Engineer: The site on serine proteinase inhibitor IA-1, from Pleurotus, mixes greasy side chains with acids and amides. How does a binder cover the first without stranding the others away from water?

The target: SAGKFIVIFKNDVSEDKIRETKDEVIAEGGTITNEYNMPGMKGFAGELTPQSLTKFQGLQGDLIDSIEEDGIVTTQ

The starting 92-residue minibinder, where every mutation is made: MLRRDLRRELENLLRKVRKPGLSLDEVRAIFREFIRDVKEQRGFDNEELNRDGEAVVEFIRDNEGGLSPEIIHYIMVAMLTWAKKVIRFLAQ

Predicted starting complex, target first:
């Protein structure tokens, strides 16, 4: 019922911080389904709890470049 | 020369590259044309975004020897992520 999300970090965020963030997702009850690592696309896709989603939305503009529901490419 | 909202052009890009039977050379050409059109029509010059776009093109080239659903997914997410970053940059 909760959708999957794609979380993309800012380009200069360290690998350690990204790993820590993924660990938090798992610890909070979520899952990691895909991992991305190329210039301009460092991050992951996974199932996020409402707690994780709210926290990451608060990090947009800081550590996180974008959070989008997987499969929402064609909507506003 | 602007035809449409970049969001609609992103949707058209995704539809073009999802067609069955496309080679990776064709996908790369479609994405390179998309990059060129956005840069020419909007006149942006952002070094980080330019490098990110070229990295996507290089990834597609490097994988032309083997397509898998995972590689196709990765490429689609990369093109989408890049296009959305450009759209946000131009909206400022």
């Amino acid at each position: 019922s909760a959708g999957k999300f794609i979380v993309i970090f800012k380009n200069d965020v360290s690998e350690d911080k990204i790993r820590e963030t993924k660990d938090e997702v798992i610890a909070e009850g979520g899952t990691i389904t895909n991992e991305y690592n190329m210039p301009g696309m460092k991050g992951f896709a996974g199932e996020l709890t409402p707690q994780s989603l709210t926290k990451f939305q608060g990090l947009q503009g800081d550590l996180i470049d974008s959070i989008e529901e997987d499969g929402i490419v064609t909507t506003q | 020369m602007l035809r449409r909202d970049l969001r609609r052009e992103l949707e058209n890009l995704l539809r073009k590259v999802r067609k069955p039977g496309l080679s990776l050379d064709e996908v790369r050409a479609i994405f390179r044309e998309f990059i060129r059109d956005v840069k020419e029509q909007r006149g942006f010059d952002n070094e980080e975004l330019n490098r990110d776009g070229e990295a996507v093109v290089e990834f597609i080239r490097d994988n032309e020897g083997g397509l898998s659903p995972e590689i196709i997914h990765y490429i689609m997410v990369a093109m989408l992520t890049w296009a959305k970053k450009v759209i946000r940059f131009l909206a400022q």

Analyst: It begins with its fourth helix across the target's Ile6, Ile8, Tyr36 and Met41, and its third against Met38 and Pro39. All structures and outcomes here come from computation, not measurement.

Engineer: Would you expect tryptophan in place of Asp52, with glutamine in place of Leu80, to destabilise the complex?

Analyst: Yes, it is predicted to be less stable, so neither stays. Asp52 only grazes the target, whereas Trp52 hydrogen-bonds to its Pro39 backbone and lies against Gly40 and Met41. Gln80 makes only faint contact. The binder's Glu48 and Ala55 lose their contacts, perhaps displaced by the bulky ring.

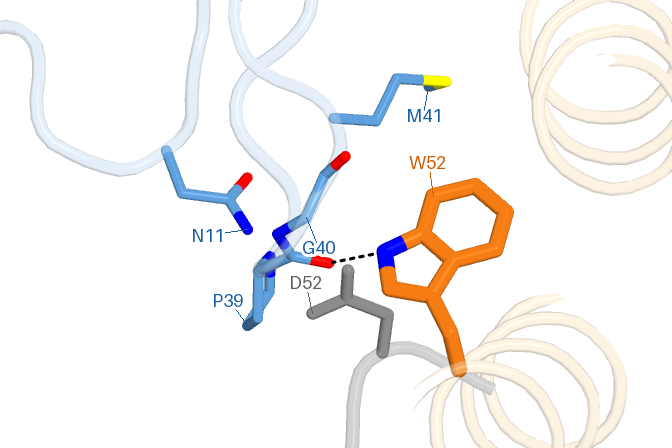
Tryptophan in place of Asp52, old side chain gray and new orange, with target Asn11, Pro39, Gly40 and Met41 in blue. These views use one predicted model apiece and draw its polar contacts as dashes; the description keeps to bonds found in a majority of the models.

Engineer: Would a variant with glutamate in place of Asp52 and leucine in place of Ala78 be preferred?

Analyst: No, predicted binding is about equal, and the start remains the working design. The longer Glu52 hydrogen-bonds to target Asn11, and Leu78 reaches target Met38 as well as Met41. The binder's His73 and Tyr74 lose their hydrogen bonds, which may cancel those gains.

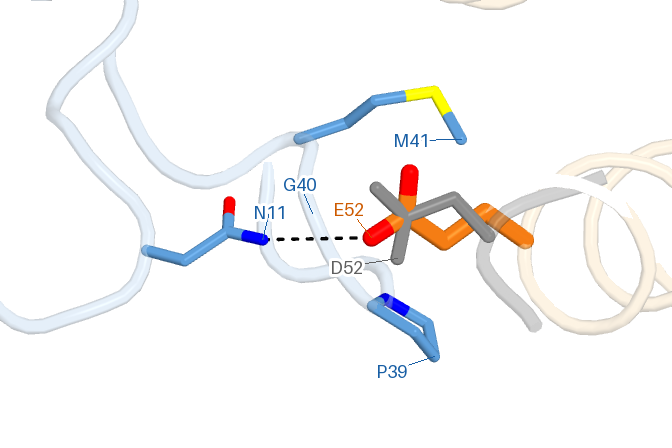
Glutamate in place of Asp52, with target Asn11, Pro39, Gly40 and Met41.

Engineer: Any binding benefit from arginine in place of Lys39 and alanine in place of Val86?

Analyst: Yes, a predicted benefit, and both are carried forward. Neither position holds a steady target contact before or after. The binder's Asp52 settles against target Pro39, but the contacts don't clearly explain the gain.

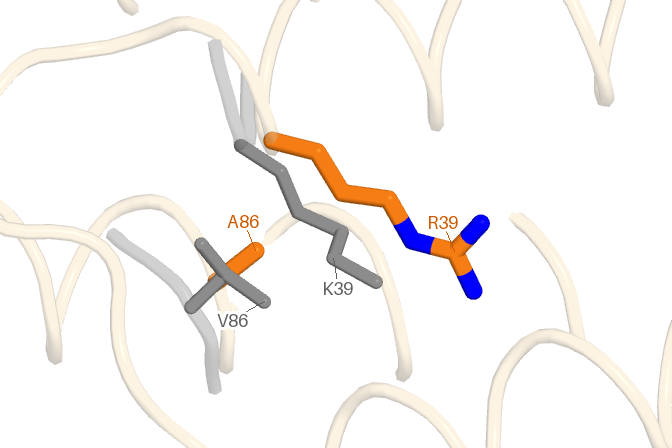
Arginine in place of Lys39 and alanine in place of Val86, with no target residue close enough to draw.

Engineer: Would aspartate in place of Phe59 and glutamate in place of Ala78 destabilise the complex?

Analyst: Yes, severely in the prediction, so both are dropped. Phe59 rests on target Met38 and Ala78 on Met41, while the variant cannot be placed reliably. Burying carboxylates against methionines is probably costly, since nothing replaces the water they shed.

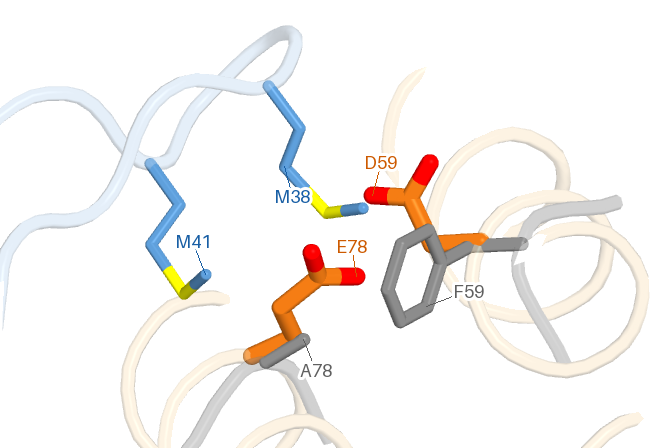
Aspartate in place of Phe59 and glutamate in place of Ala78, laid onto the earlier design's pose beside target Met38 and Met41.

Engineer: Would glutamate in place of Asp52, with leucine in place of Val77, beat the working design?

Analyst: No, expected binding is similar, and neither is kept. Glu52 again bonds to target Asn11, and Leu77 covers target Ile6, Tyr36 and Met41 as valine does. The pose shifts in what seems an even trade: the first helix gains target Thr75, while the fourth loses packing against Ile8, Glu68 and Ile72.

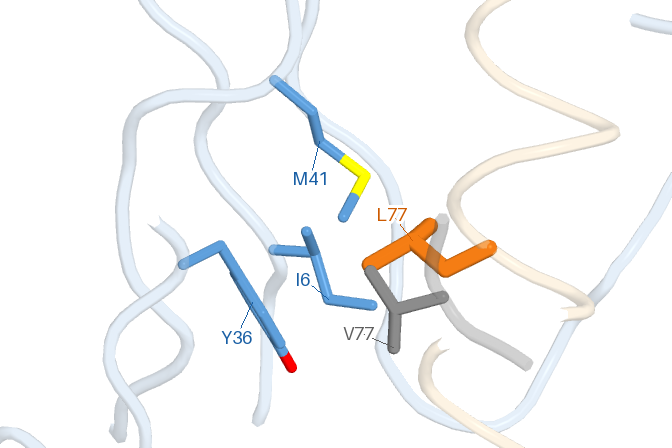
Leucine in place of Val77, with target Ile6, Tyr36 and Met41.

Engineer: Any benefit from valine in place of Glu64 and arginine in place of Lys85?

Analyst: None. The pair is a large predicted liability and is discarded. Lys85 hydrogen-bonds to the target's Gly40 backbone, and Glu64 sits in a loop without lasting target contact. The variant has no dependable pose, so contacts cannot assign blame.

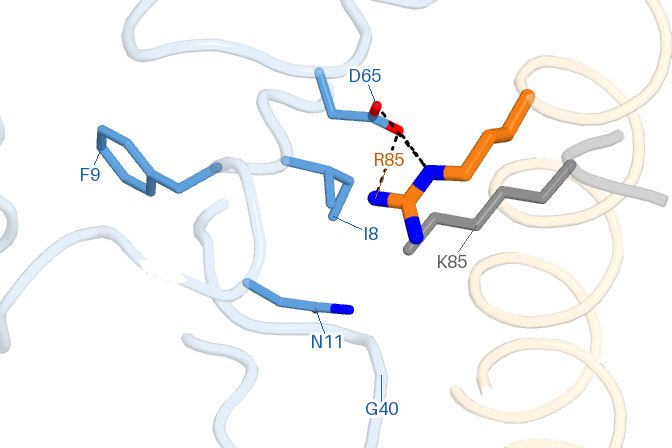
Arginine in place of Lys85, with target Ile8, Asn11, Gly40 and Asp65.

Engineer: Should serine in place of Ala55 and arginine in place of Glu58 destabilise the complex?

Analyst: No, it is predicted to be more stable, and both join the working design. Ser55 keeps alanine's contact with target Pro39, while position 58, also in the third helix, has no steady partner either way. The gain may be indirect: the binder's Arg18 forms a salt bridge with target Glu68, and its Val56 meets target Met38.

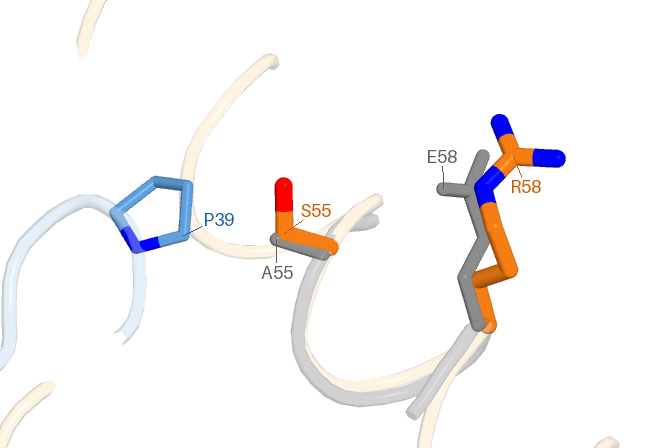
Serine in place of Ala55 and arginine in place of Glu58, with target Pro39.

Engineer: Would a variant with leucine in place of Ser55 and isoleucine in place of Ala78 be preferred?

Analyst: No, the working design is predicted to bind far better and stays. Leu55 still meets target Pro39, and Ile78 adds target Met38 to Met41. But His73 swaps its hydrogen bond from target Tyr36 to Asp70, and Tyr74 loses its bond to the target's Asn37 backbone. Extra bulk may push the fourth helix out of position.

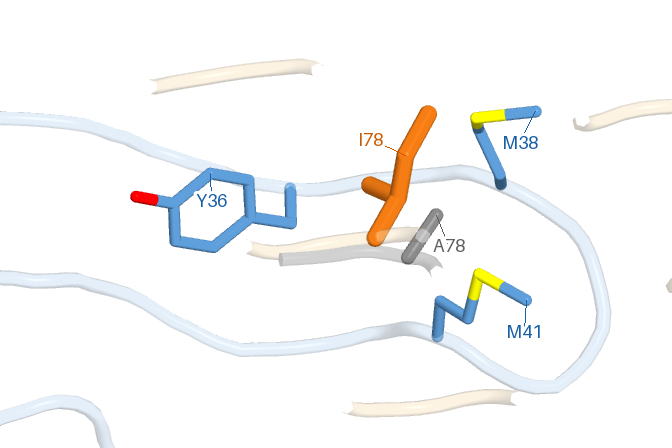
Isoleucine in place of Ala78, with target Tyr36, Met38 and Met41.

Engineer: Any benefit from serine in place of Pro69 alongside isoleucine in place of Ala78?

Analyst: None. It's a predicted liability, and neither stays. Ser69 keeps proline's contact with target Gln76 and adds a hydrogen bond, yet the binder's His73 and Tyr74 lose the same bonds again. Those losses accompany both leucine and isoleucine at 78, suggesting little spare room there, although the overall cost varies.

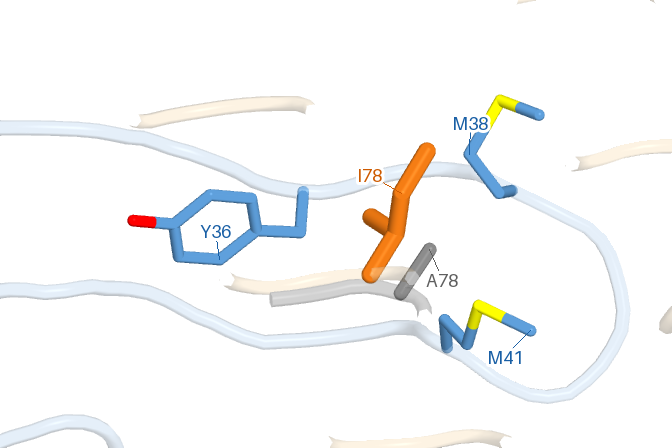
Isoleucine in place of Ala78, beside target Tyr36, Met38 and Met41.

Engineer: Would you expect isoleucine in place of Val17 and arginine in place of Lys85 to destabilise the complex?

Analyst: No, modelled stability improves, and both are adopted. The contacts don't show why. Ile17 touches target Ile72 more lightly than valine does, and Arg85 gives up the Gly40 bond, merely brushing target Asn11, Gly40 and Asp65. Arginine is evidently tolerated here, so its earlier failure may reflect Val64 or the different background.

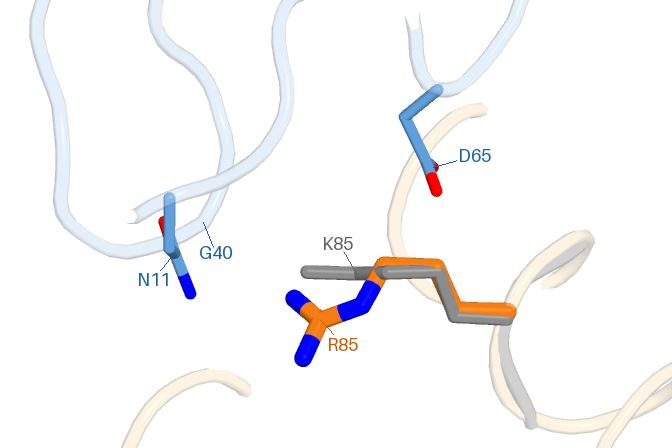
Arginine in place of Lys85, with target Asn11, Gly40 and Asp65.

Engineer: Would tryptophan in place of His73 and aspartate in place of Arg85 engage the target better?

Analyst: No, predicted binding is far worse, with no trustworthy pose, so both are rejected. Tryptophan may not fit where His73 hydrogen-bonds to target Tyr36, and Asp85 would bring negative charge near target Asp65. Either could be responsible.

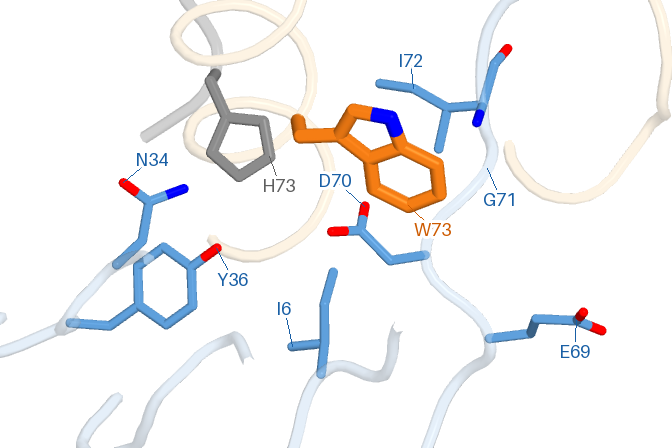
Tryptophan in place of His73, with target Ile6, Asn34, Tyr36 and Asp70.

Engineer: Any benefit from aspartate in place of Phe59 and glutamine in place of Tyr74?

Analyst: None. The computed penalty is large, and the working design stands. Tyr74 lies against target Tyr36, Met38 and Met41 and bonds to the Asn37 backbone, whereas Gln74 retains only Tyr36. Asp59 still meets target Met38, but is presumably a poor substitute for a ring, since methionine packs well against aromatic faces.

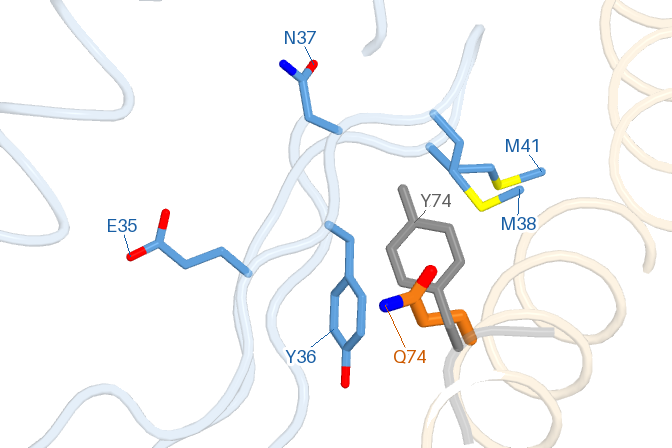
Glutamine in place of Tyr74, with target Tyr36, Asn37, Met38 and Met41.

Engineer: Would leucine in place of Ser23 and methionine in place of Ser55 destabilise the complex?

Analyst: No, predicted stability is about the same, and neither is retained. Met55 rests on target Pro39 as serine does. Loop position 23, previously without a partner, now skims target Thr75 and Gln76. New hydrogen bonds, from the binder's Leu22 to target Val73 and its Lys84 to target Ser66, bring no evident gain.

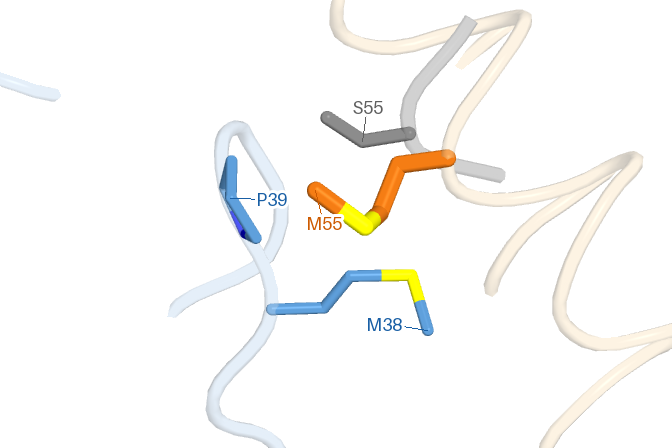
Methionine in place of Ser55, with target Met38 and Pro39.

Engineer: Would a variant with isoleucine in place of Val27 and histidine in place of Lys84 be preferred?

Analyst: No, the working design is expected to bind far better and remains. Lys84's salt bridge with target Glu68 becomes a hydrogen bond, and position 27 loses its faint touch on target Thr74. Histidine is shorter and mostly neutral, so lost charge pairing is a plausible cause, though it isn't isolated.

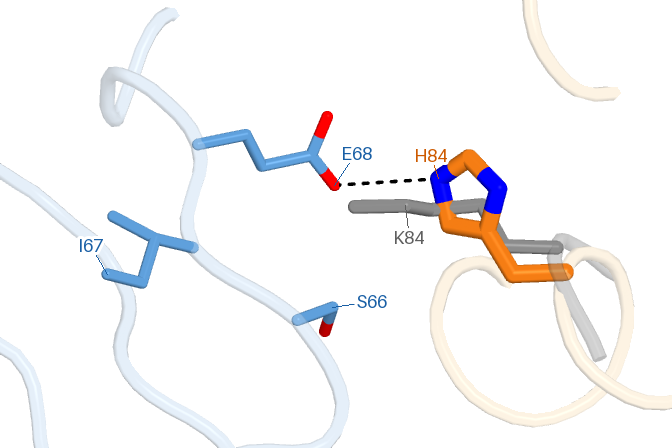
Histidine in place of Lys84, with target Ser66, Ile67 and Glu68.

Engineer: Any benefit from histidine in place of Glu48 and threonine in place of Asp52?

Analyst: None. They are a large predicted liability and are set aside. His48 still bonds to target Asn11 and Thr52 still meets target Pro39. The binder's Thr81 loses target Ile8, but other contacts appear, so the size of the drop is unexplained.

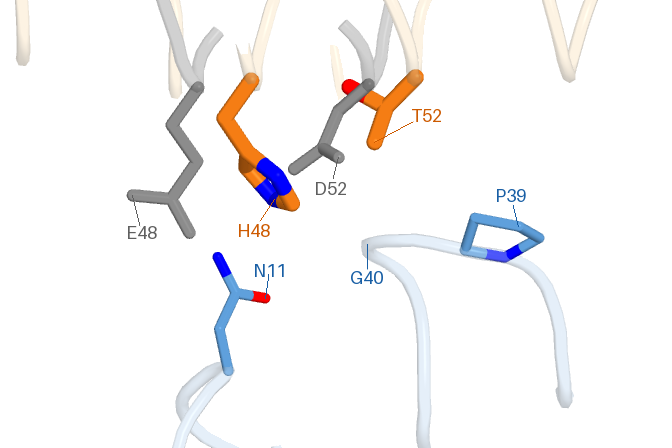
Histidine in place of Glu48 and threonine in place of Asp52, with target Asn11, Pro39 and Gly40.

Engineer: Would tyrosine in place of Arg18 and valine in place of Leu80 destabilise the complex?

Analyst: Yes, predicted stability falls, so neither is kept. Tyr18 lies against target Gly71 and Ile72 instead of forming a salt bridge with Glu68. Val80 loses leucine's contact with that same glutamate and hardly reaches target Ile72. Withdrawing both partners from Glu68 may explain the loss.

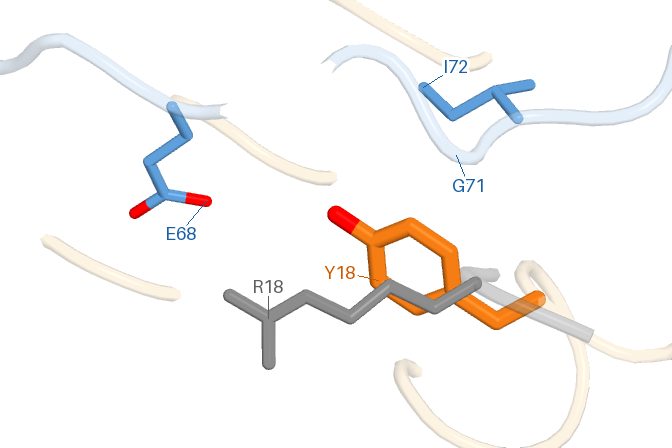
Tyrosine in place of Arg18, with target Glu68, Gly71 and Ile72.

Engineer: Which design comes out best overall?

Analyst: The one carrying Ile17, Arg39, Ser55, Arg58, Arg85 and Ala86. It is predicted to bind far better than the start, with a confidently modelled interface.

Its sequence: MLRRDLRRELENLLRKIRKPGLSLDEVRAIFREFIRDVREQRGFDNEELNRDGESVVRFIRDNEGGLSPEIIHYIMVAMLTWAKRAIRFLAQ

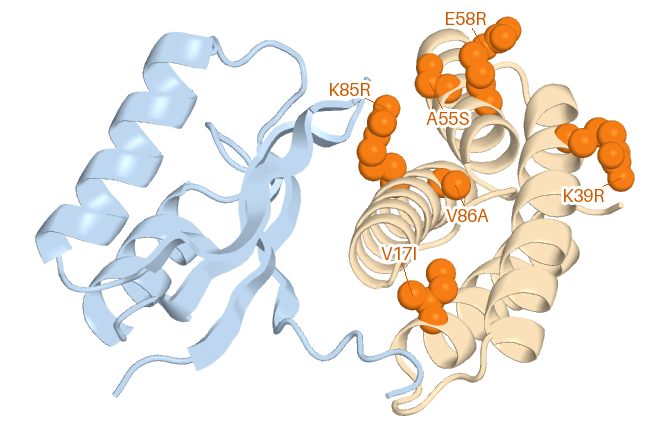
The whole final complex, target pale blue and binder pale orange, with side chains that differ from the start as orange spheres.

Engineer: What does this target want from a binder?

Analyst: The predictions favor a close-fitting, largely nonpolar centre. The binder's aromatic Phe59 and Tyr74 cover target Met38, while its compact Val77, Ala78 and Thr81 gather around target Met41, with Val77 and Thr81 also reaching Ile6 and Ile8. His73 and Tyr74 supply hydrogen bonds to the target's Tyr36 and Asn37 backbone.

Around that centre, they favor positive side chains facing the target's acids: Arg18 and Lys84 at Glu68, and Arg88 at Asp65. They also favor keeping the binder's acidic Glu48 and Asp52 by target Asn11 and Pro39. Glutamate at 52, methionine at 55 and leucine at 77 appear tolerated.

Because the mutations come in pairs, individual preferences remain inferences. Still, the predictions argue against acids facing the target's methionines, losing the aromatic rings, or removing positive charge near its Glu68. Extra bulk at binder positions 73 and 78, or tryptophan at 52, brings no predicted gain, even where it adds contacts.